Designing a nanobody against a NIPSNAP family protein

The target, a NIPSNAP family protein from Pseudomonadota: MIVEQRTYTLHPGRGPDYLAIYGEETYAASQRILGNMIGVFTTEIGELNQFITMVAYDSWEERAERRRQLRADPAYLRYSPQVRPMIVRQESKILIPAPFAPLK

The starting nanobody, numbered sequentially along its chain: QVQLQESGGGLVQPGGSLRLSCAASGLTSSIVEASWYRQAPGKERELVATTDYEVNITQYADSVKGRFTISRDNAKNTVSLQMNSLKPEDTAVYYCNLGAERRGTQYYYWGQGTQVTVSS

The predicted pose of the binder on its target:
Amino acid sequence: MIVEQRTYTLHPGRGPDYLAIYGEETYAASQRILGNMIGVFTTEIGELNQFITMVAYDSWEERAERRRQLRADPAYLRYSPQVRPMIVRQESKILIPAPFAPLK
Amino acid sequence: QVQLQESGGGLVQPGGSLRLSCAASGLTSSIVEASWYRQAPGKERELVATTDYEVNITQYADSVKGRFTISRDNAKNTVSLQMNSLKPEDTAVYYCNLGAERRGTQYYYWGQGTQVTVSS
Repeated sequence: MIVEQRTYTLHPGRGPDYLAIYGEETYAASQRILGNMIGVFTTEIGELNQFITMVAYDSWEERAERRRQLRADPAYLRYSPQVRPMIVRQESKILIPAPFAPLK
Repeated sequence: QVQLQESGGGLVQPGGSLRLSCAASGLTSSIVEASWYRQAPGKERELVATTDYEVNITQYADSVKGRFTISRDNAKNTVSLQMNSLKPEDTAVYYCNLGAERRGTQYYYWGQGTQVTVSS
């Protein structure tokens, strides 16, 4: 398994709007299409104004295909242009689960 | 340092055409997304056209479909918006937006905007 952490750094003050639009427009499609969403988070302390998702996949190939499907989904296509002005940058990290911890 | 400059705006009569250009300087990574947004006085910024080059999907606002065409010249880091059959409701400041990726991080860059006015 691999885990992708995606971090969206937002303009100050845009967090509530981003969260509302994501929750209303694309969260259900993201859960369905990506398959194994671990969680969706915002930052409380540290670098503020961040929206974070974590999704598990069996392989790089599965991740690539599921994300391709998401980016072509009608819900995502309606959502993406609305929130793009709110985003400063987005980052992806691919995490490898440690063998002694629950996620394997 | 990345800088975007829009050009090609101006005053045009209804039914006329303009071609907007967005030139990027200082960009060292590949453009993976390109968009044009517009903002009329008293309105929120709205999408005009966008292309996701990684999945080859282009979207247009319903109000501009068939009249506007987004394109790019990746060798020159230039994105264009061809605007035909212009209407008074197309009057706005037009903003270029580019997404460029390096090492798993995608940054969005915005131009300063160029005014388009469609009036008799």

All structures and effects on binding described here were computed, not measured.

1. The binder changes D52->E and Q59->D, both in CDR2, greatly reduced predicted binding. The longer E52 kept the salt bridge to target R71. Q59 had lain against target L77 and hydrogen-bonded to its backbone, whereas the shorter, charged D59 made no lasting contact. That loss was a plausible cause, but the two changes were not separated. The starting design was kept.

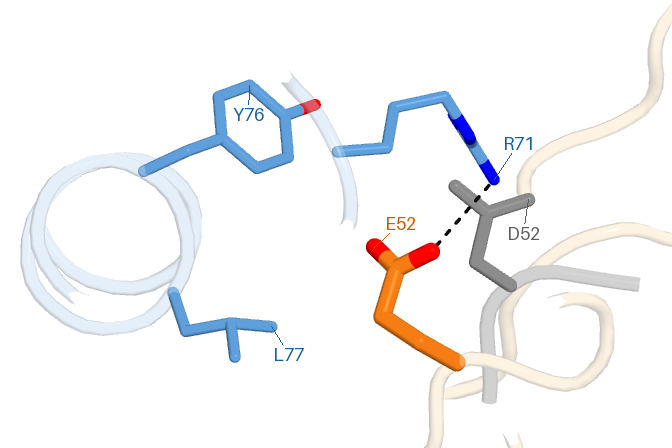
Binder D52->E near target R71, Y76 and L77, with the old side chain gray, the new one orange and target residues blue. Here and below, any dashes link polar atoms that lie close in one sampled model; the text counts only contacts that most of the models share.

2. With Y108->F in the binder's CDR3, predicted binding was essentially unchanged, and the change was not adopted. The ring still rested on target R84 and I87, although contacts with target Q90 and a backbone hydrogen bond to V88 disappeared. The tyrosine hydroxyl seemed dispensable.

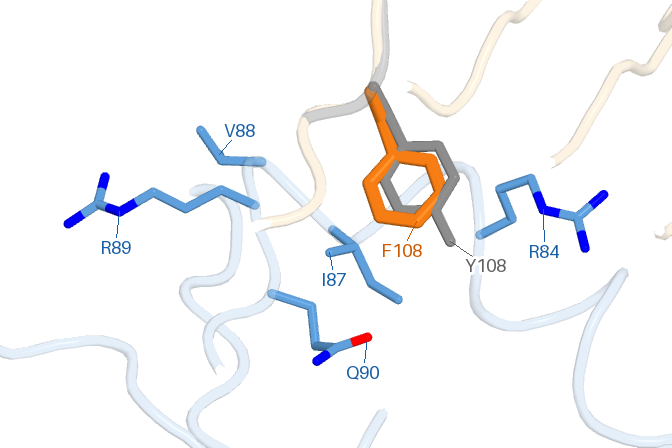
Binder Y108->F beside target R84, I87, V88, R89 and Q90.

3. The binder change N97->K, at the base of CDR3, came out far behind in the prediction and was dropped. N97 had sat against target R84, and the variant could not be placed on the target with confidence. Repulsion between lysine and arginine was a reasonable explanation, though there was no reliable structure to confirm it.

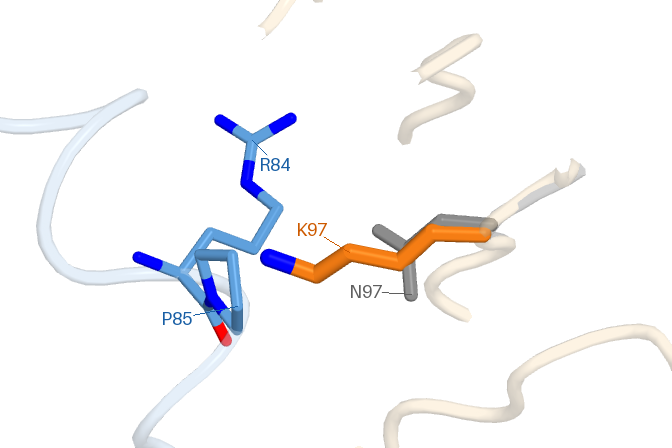
Binder N97->K near target R84 and P85, overlaid on the earlier design's pose.

4. Together, V55->D and Y108->T in the binder ranked far worse and were discarded. D55, in CDR2, formed salt bridges with target R68 and R71, where valine had only packed. The small T108, however, merely grazed target I87 and V88. The new charge pairs probably could not make up for the missing ring.

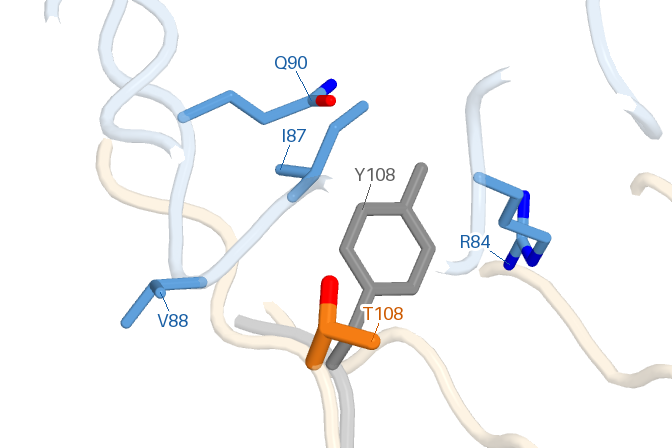
Binder Y108->T with target R84, I87, V88 and Q90.

5. Predicted binding was reduced by the binder changes T105->I and Q106->Y, so the starting design stayed. T105 had lain against R89 and E91 on a target strand, and Q106 had hydrogen-bonded to target Q90 through both backbone and side chain. Both replacements made only glancing contacts, suggesting that CDR3 had loosened from the strand.

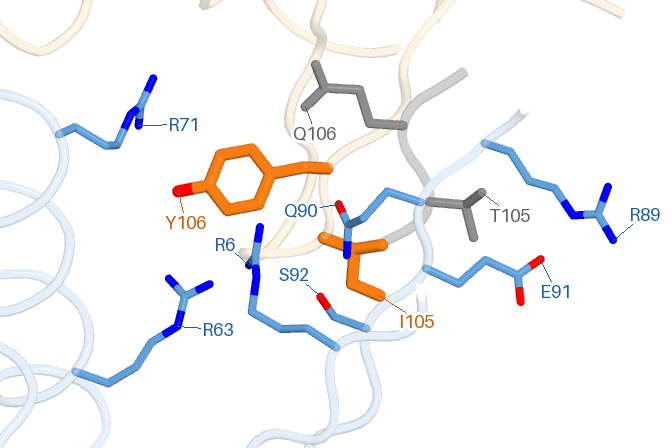
Binder Q106->Y and T105->I among target R6, R63, R71 and R89 to S92.

6. The binder changes V55->T and T105->M improved predicted binding and gave the best design so far. T55 touched target R68 and R71 more lightly than valine had, while M105 retained the contacts with target R89 and E91. Flexible methionine may have fitted well along those long side chains, but no new contact explained the gain, and neither change was tested alone.

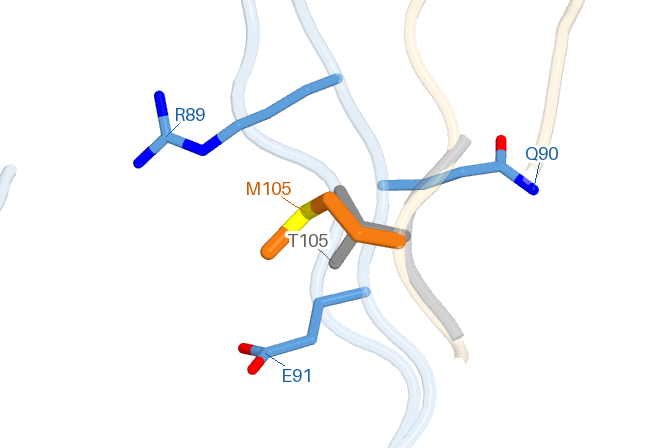
Binder T105->M beside target R89, Q90 and E91.

7. Y107->E in the binder's CDR3 ranked about level with the best design so far and was not kept. Tyrosine had leaned on target R89. Glutamate only brushed target V88 and R89, forming no salt bridge, while binder Y108 gained a backbone hydrogen bond to V88. The ring at 107 appeared to be replaceable.

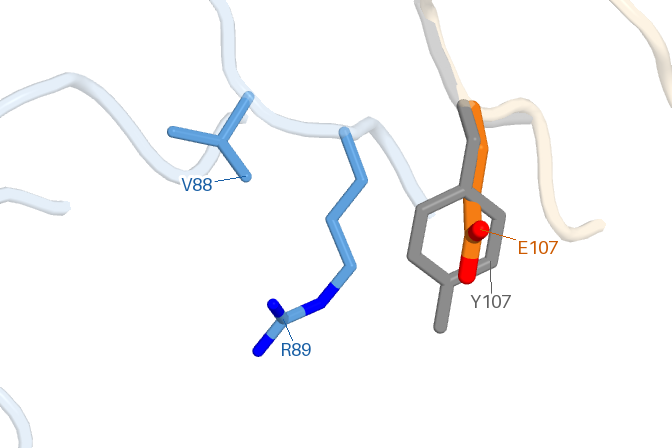
Binder Y107->E near target V88 and R89.

8. The binder change Y108->R came out behind in the prediction and was rejected. Arginine still lay against target R84 and I87, but brought its positive charge close to that of R84. The binder shifted, and CDR3 lost backbone hydrogen bonds to target Q90 and S92. Repulsion probably contributed, and a new salt bridge from binder E101 to target R63 did not compensate.

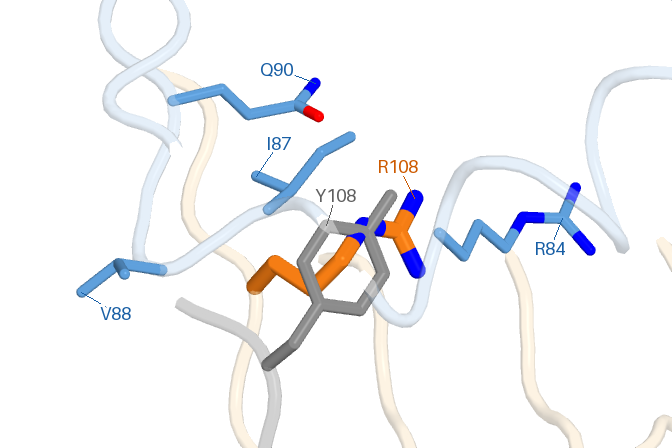
Binder Y108->R with target R84, I87, V88 and Q90.

9. On its own, Q106->Y in the binder reduced predicted binding and was set aside. Tyrosine kept the backbone hydrogen bond and the packing with target Q90, but the side-chain hydrogen bond vanished, as did one from binder Y108 to Q90. A bulky ring seemed a poorer fit here than a flexible polar chain.

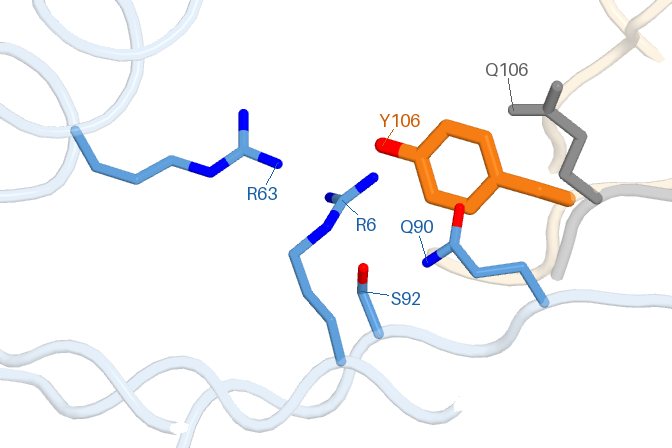
Binder Q106->Y near target R6, R63, Q90 and S92.

10. N97->L in the binder ranked better and was carried forward. In the best design so far, asparagine had hardly reached target R84, whereas leucine packed against it. An arginine has a hydrocarbon stem as well as a charged tip, and covering that stem may have outweighed the loss of hydrogen bonds from binder S35 to target R84 and from binder Y108 to target Q90.

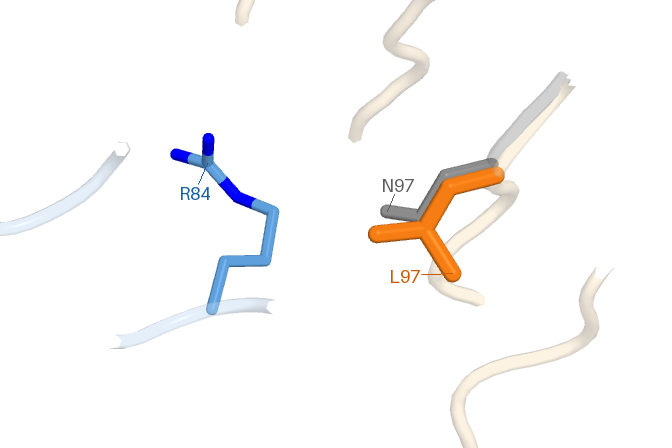
Binder N97->L beside target R84.

11. Predicted binding was reduced with the binder changes V32->L and Y107->K, and neither was kept. L32, in CDR1, just reached target R71, where valine had made no stable contact. K107 gave up tyrosine's packing on target R89, and binder M105 also lost contact with R89. Since glutamate had been tolerated at 107, lysine's positive charge was a likelier cause than the missing ring, though L32 could have contributed.

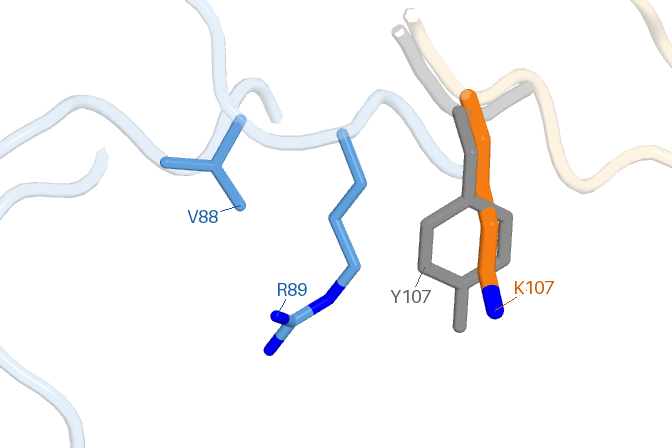
Binder Y107->K near target V88 and R89.

12. The binder changes I57->V, L97->N, G104->K and Y108->D came out far behind in the prediction and were discarded. V57 still packed on target A72 and L77, and K104 added contact with target W60. N97 still met target R84 but undid a favorable change, while D108 barely reached R84, I87 and V88 on the target. These last two changes were the likeliest causes.

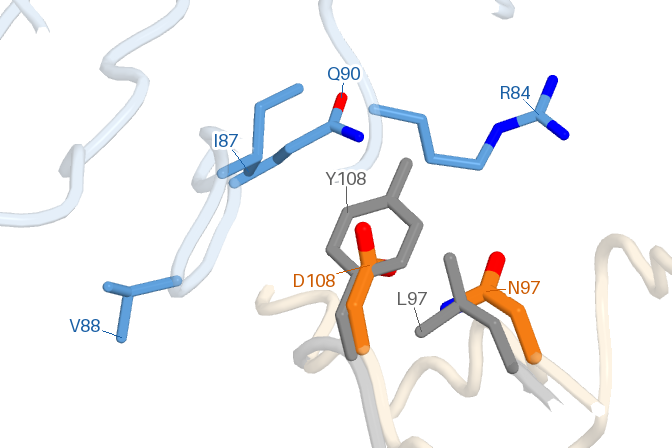
Binder Y108->D and L97->N with target R84, I87, V88 and Q90.

13. With T50->N, G99->E, Q106->R and Y108->F in the binder, predicted binding improved, and this became the best design so far. N50 packed on target R84, which threonine had only grazed, and E99 formed a salt bridge to R84 where glycine had offered nothing. R106 kept just the backbone hydrogen bond to target Q90, and F108 lay on target I87 and R89 rather than R84 and I87. Fuller engagement of R84 was a plausible reason, though no single change could be credited.

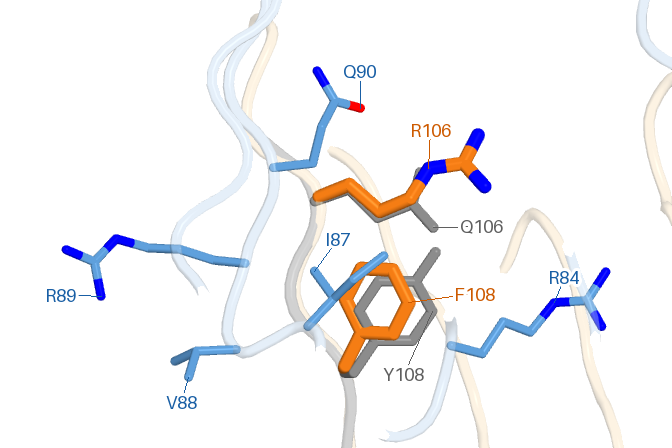
Binder Y108->F and Q106->R beside target R84 and I87 to Q90.

14. The binder changes N50->G and G104->K ranked worse and were not adopted. Glycine at 50 gave up the contact with target R84. K104 preserved the backbone hydrogen bond to target S92 and added packing on target W60 and S92. Either the gap beside R84 or the loss of glycine's flexibility in CDR3 might have been responsible.

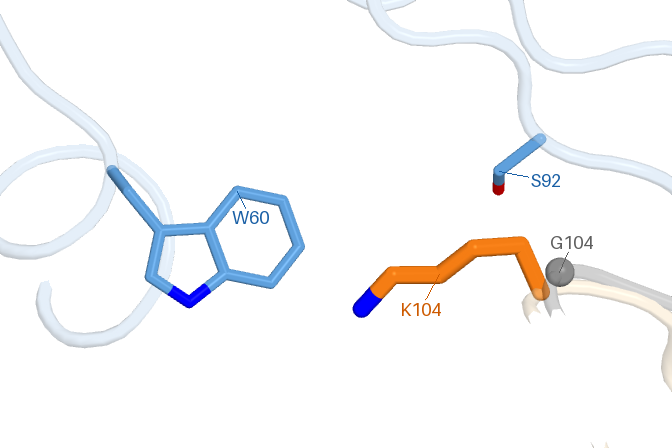
Binder G104->K near target W60 and S92.

15. Combining T55->H, L97->I, G104->R and R106->F in the binder greatly reduced predicted binding, and the set was dropped. H55 added contact with target R68 and I97 with target P85, while F106 still held target Q90. R104, however, lost the backbone hydrogen bond to target S92. Salt bridges from binder E54 to target R71 and from binder E99 to target R84 also broke, although binder E33 gained one to R71. The cost could not be assigned to one change.

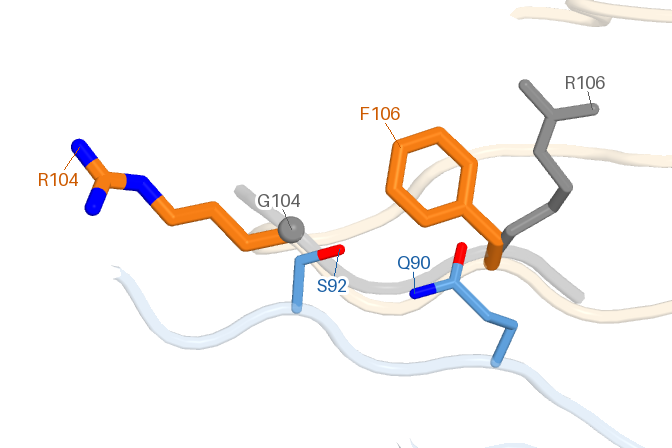
Binder R106->F and G104->R with target Q90 and S92.

16. M105->T with F108->Q in the binder came out behind in the prediction, leaving the best design so far in place. T105 kept contact with target E91 and Q108 with target I87, but both lost target R89. The larger, nonpolar methionine and phenylalanine probably covered this strand more effectively.

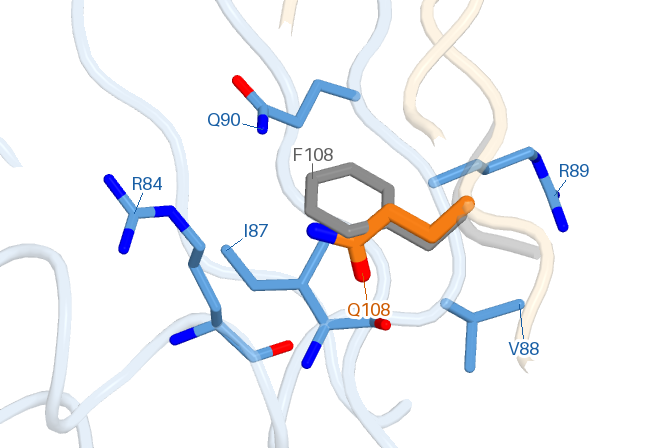
Binder F108->Q beside target R84 and I87 to Q90.

17. The binder changes N50->Y, E54->G, Q59->R and L97->R ranked far worse and were rejected. The original residues had engaged target R84 from positions 50 and 97, R71 from 54, and L77 from 59. No dependable binding arrangement emerged for the variant. Removing an acid and adding two arginines probably suited this arginine-rich surface badly, in keeping with the result for lysine at 97.

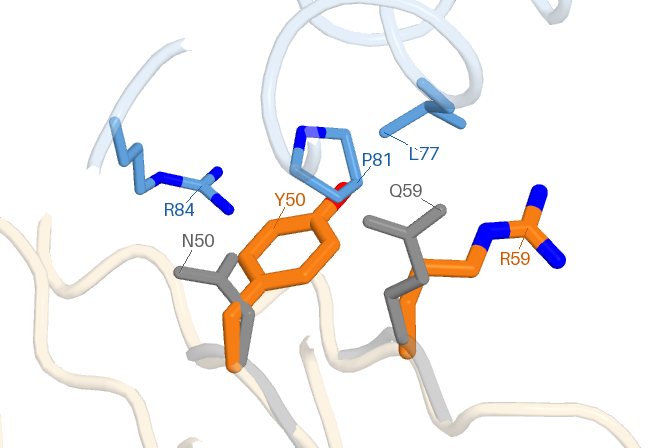
Binder Q59->R and N50->Y near target L77, P81 and R84, overlaid on the earlier design's pose.

18. Predicted binding was about the same after the binder changes S35->N and F108->Y, which were not retained. N35, in CDR1, hydrogen-bonded to target R84, which serine had scarcely touched, but binder N50 lost its contact there, perhaps an even exchange. Y108 packed on target I87 and R89 just as phenylalanine had.

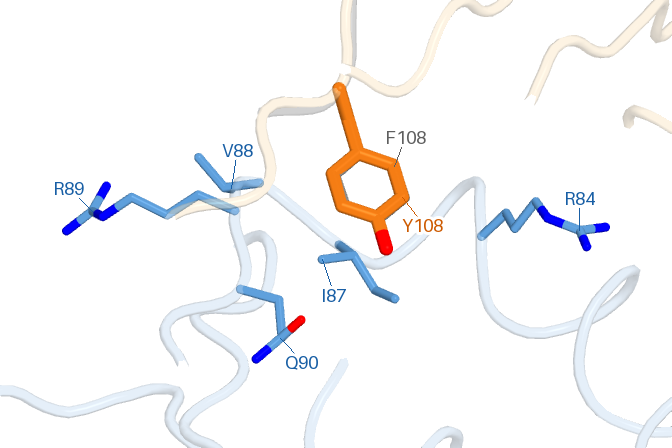
Binder F108->Y with target R84 and I87 to Q90.

19. The binder changes D52->A and Q59->E reduced predicted binding and were not kept. Alanine removed a salt bridge to target R71, and binder E54 and T55 also lost hold of that residue, though binder E33 paired with it instead. E59 still touched target L77 but lost the hydrogen bond to its backbone, as might be expected when an amide donor becomes a carboxylate. Either loss could have mattered.

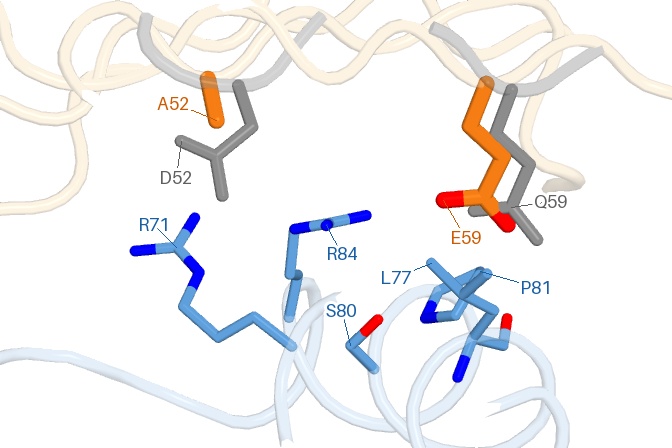
Binder Q59->E and D52->A near target R71, L77, S80, P81 and R84.

The best design overall came from trial 13. It carried T50->N, V55->T, N97->L, G99->E, T105->M, Q106->R and Y108->F, and ranked far better than the starting design, with a confidently predicted interface.

Its sequence: QVQLQESGGGLVQPGGSLRLSCAASGLTSSIVEASWYRQAPGKERELVANTDYETNITQYADSVKGRFTISRDNAKNTVSLQMNSLKPEDTAVYYCLLEAERRGMRYFYWGQGTQVTVSS

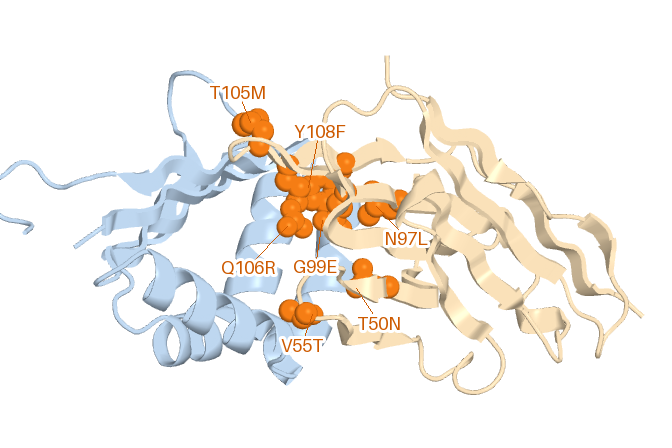
The final complex, with the target pale blue, the binder pale orange and side chains that differ from the start as orange spheres.

The predictions favored a binder that surrounded target R84 with both charge and packing: acids at binder positions 33 and 99, with N50 and L97 alongside. Leucine at 97 was the only change shown to help by itself. Binder D52 and E54 paired with target R71, and Q59 hydrogen-bonded to the backbone of target L77. Binder framework residues Y37, L47 and W110 covered target P81 and P85, although they were never varied.

Along the target strand, the favored CDR3 made backbone hydrogen bonds from G104 to target S92 and from position 106 to target Q90. It had methionine at 105, glutamine or arginine at 106, and an aromatic ring, either phenylalanine or tyrosine, at 108 over target I87.

The predictions argued against positive charge near target R84, at binder 97 or 108, and against tyrosine at 106. Less certainly, because these changes came in combinations, they disfavored small or polar replacements for the ring at 108, acids at 59, long basic residues at 104 and lysine at 107.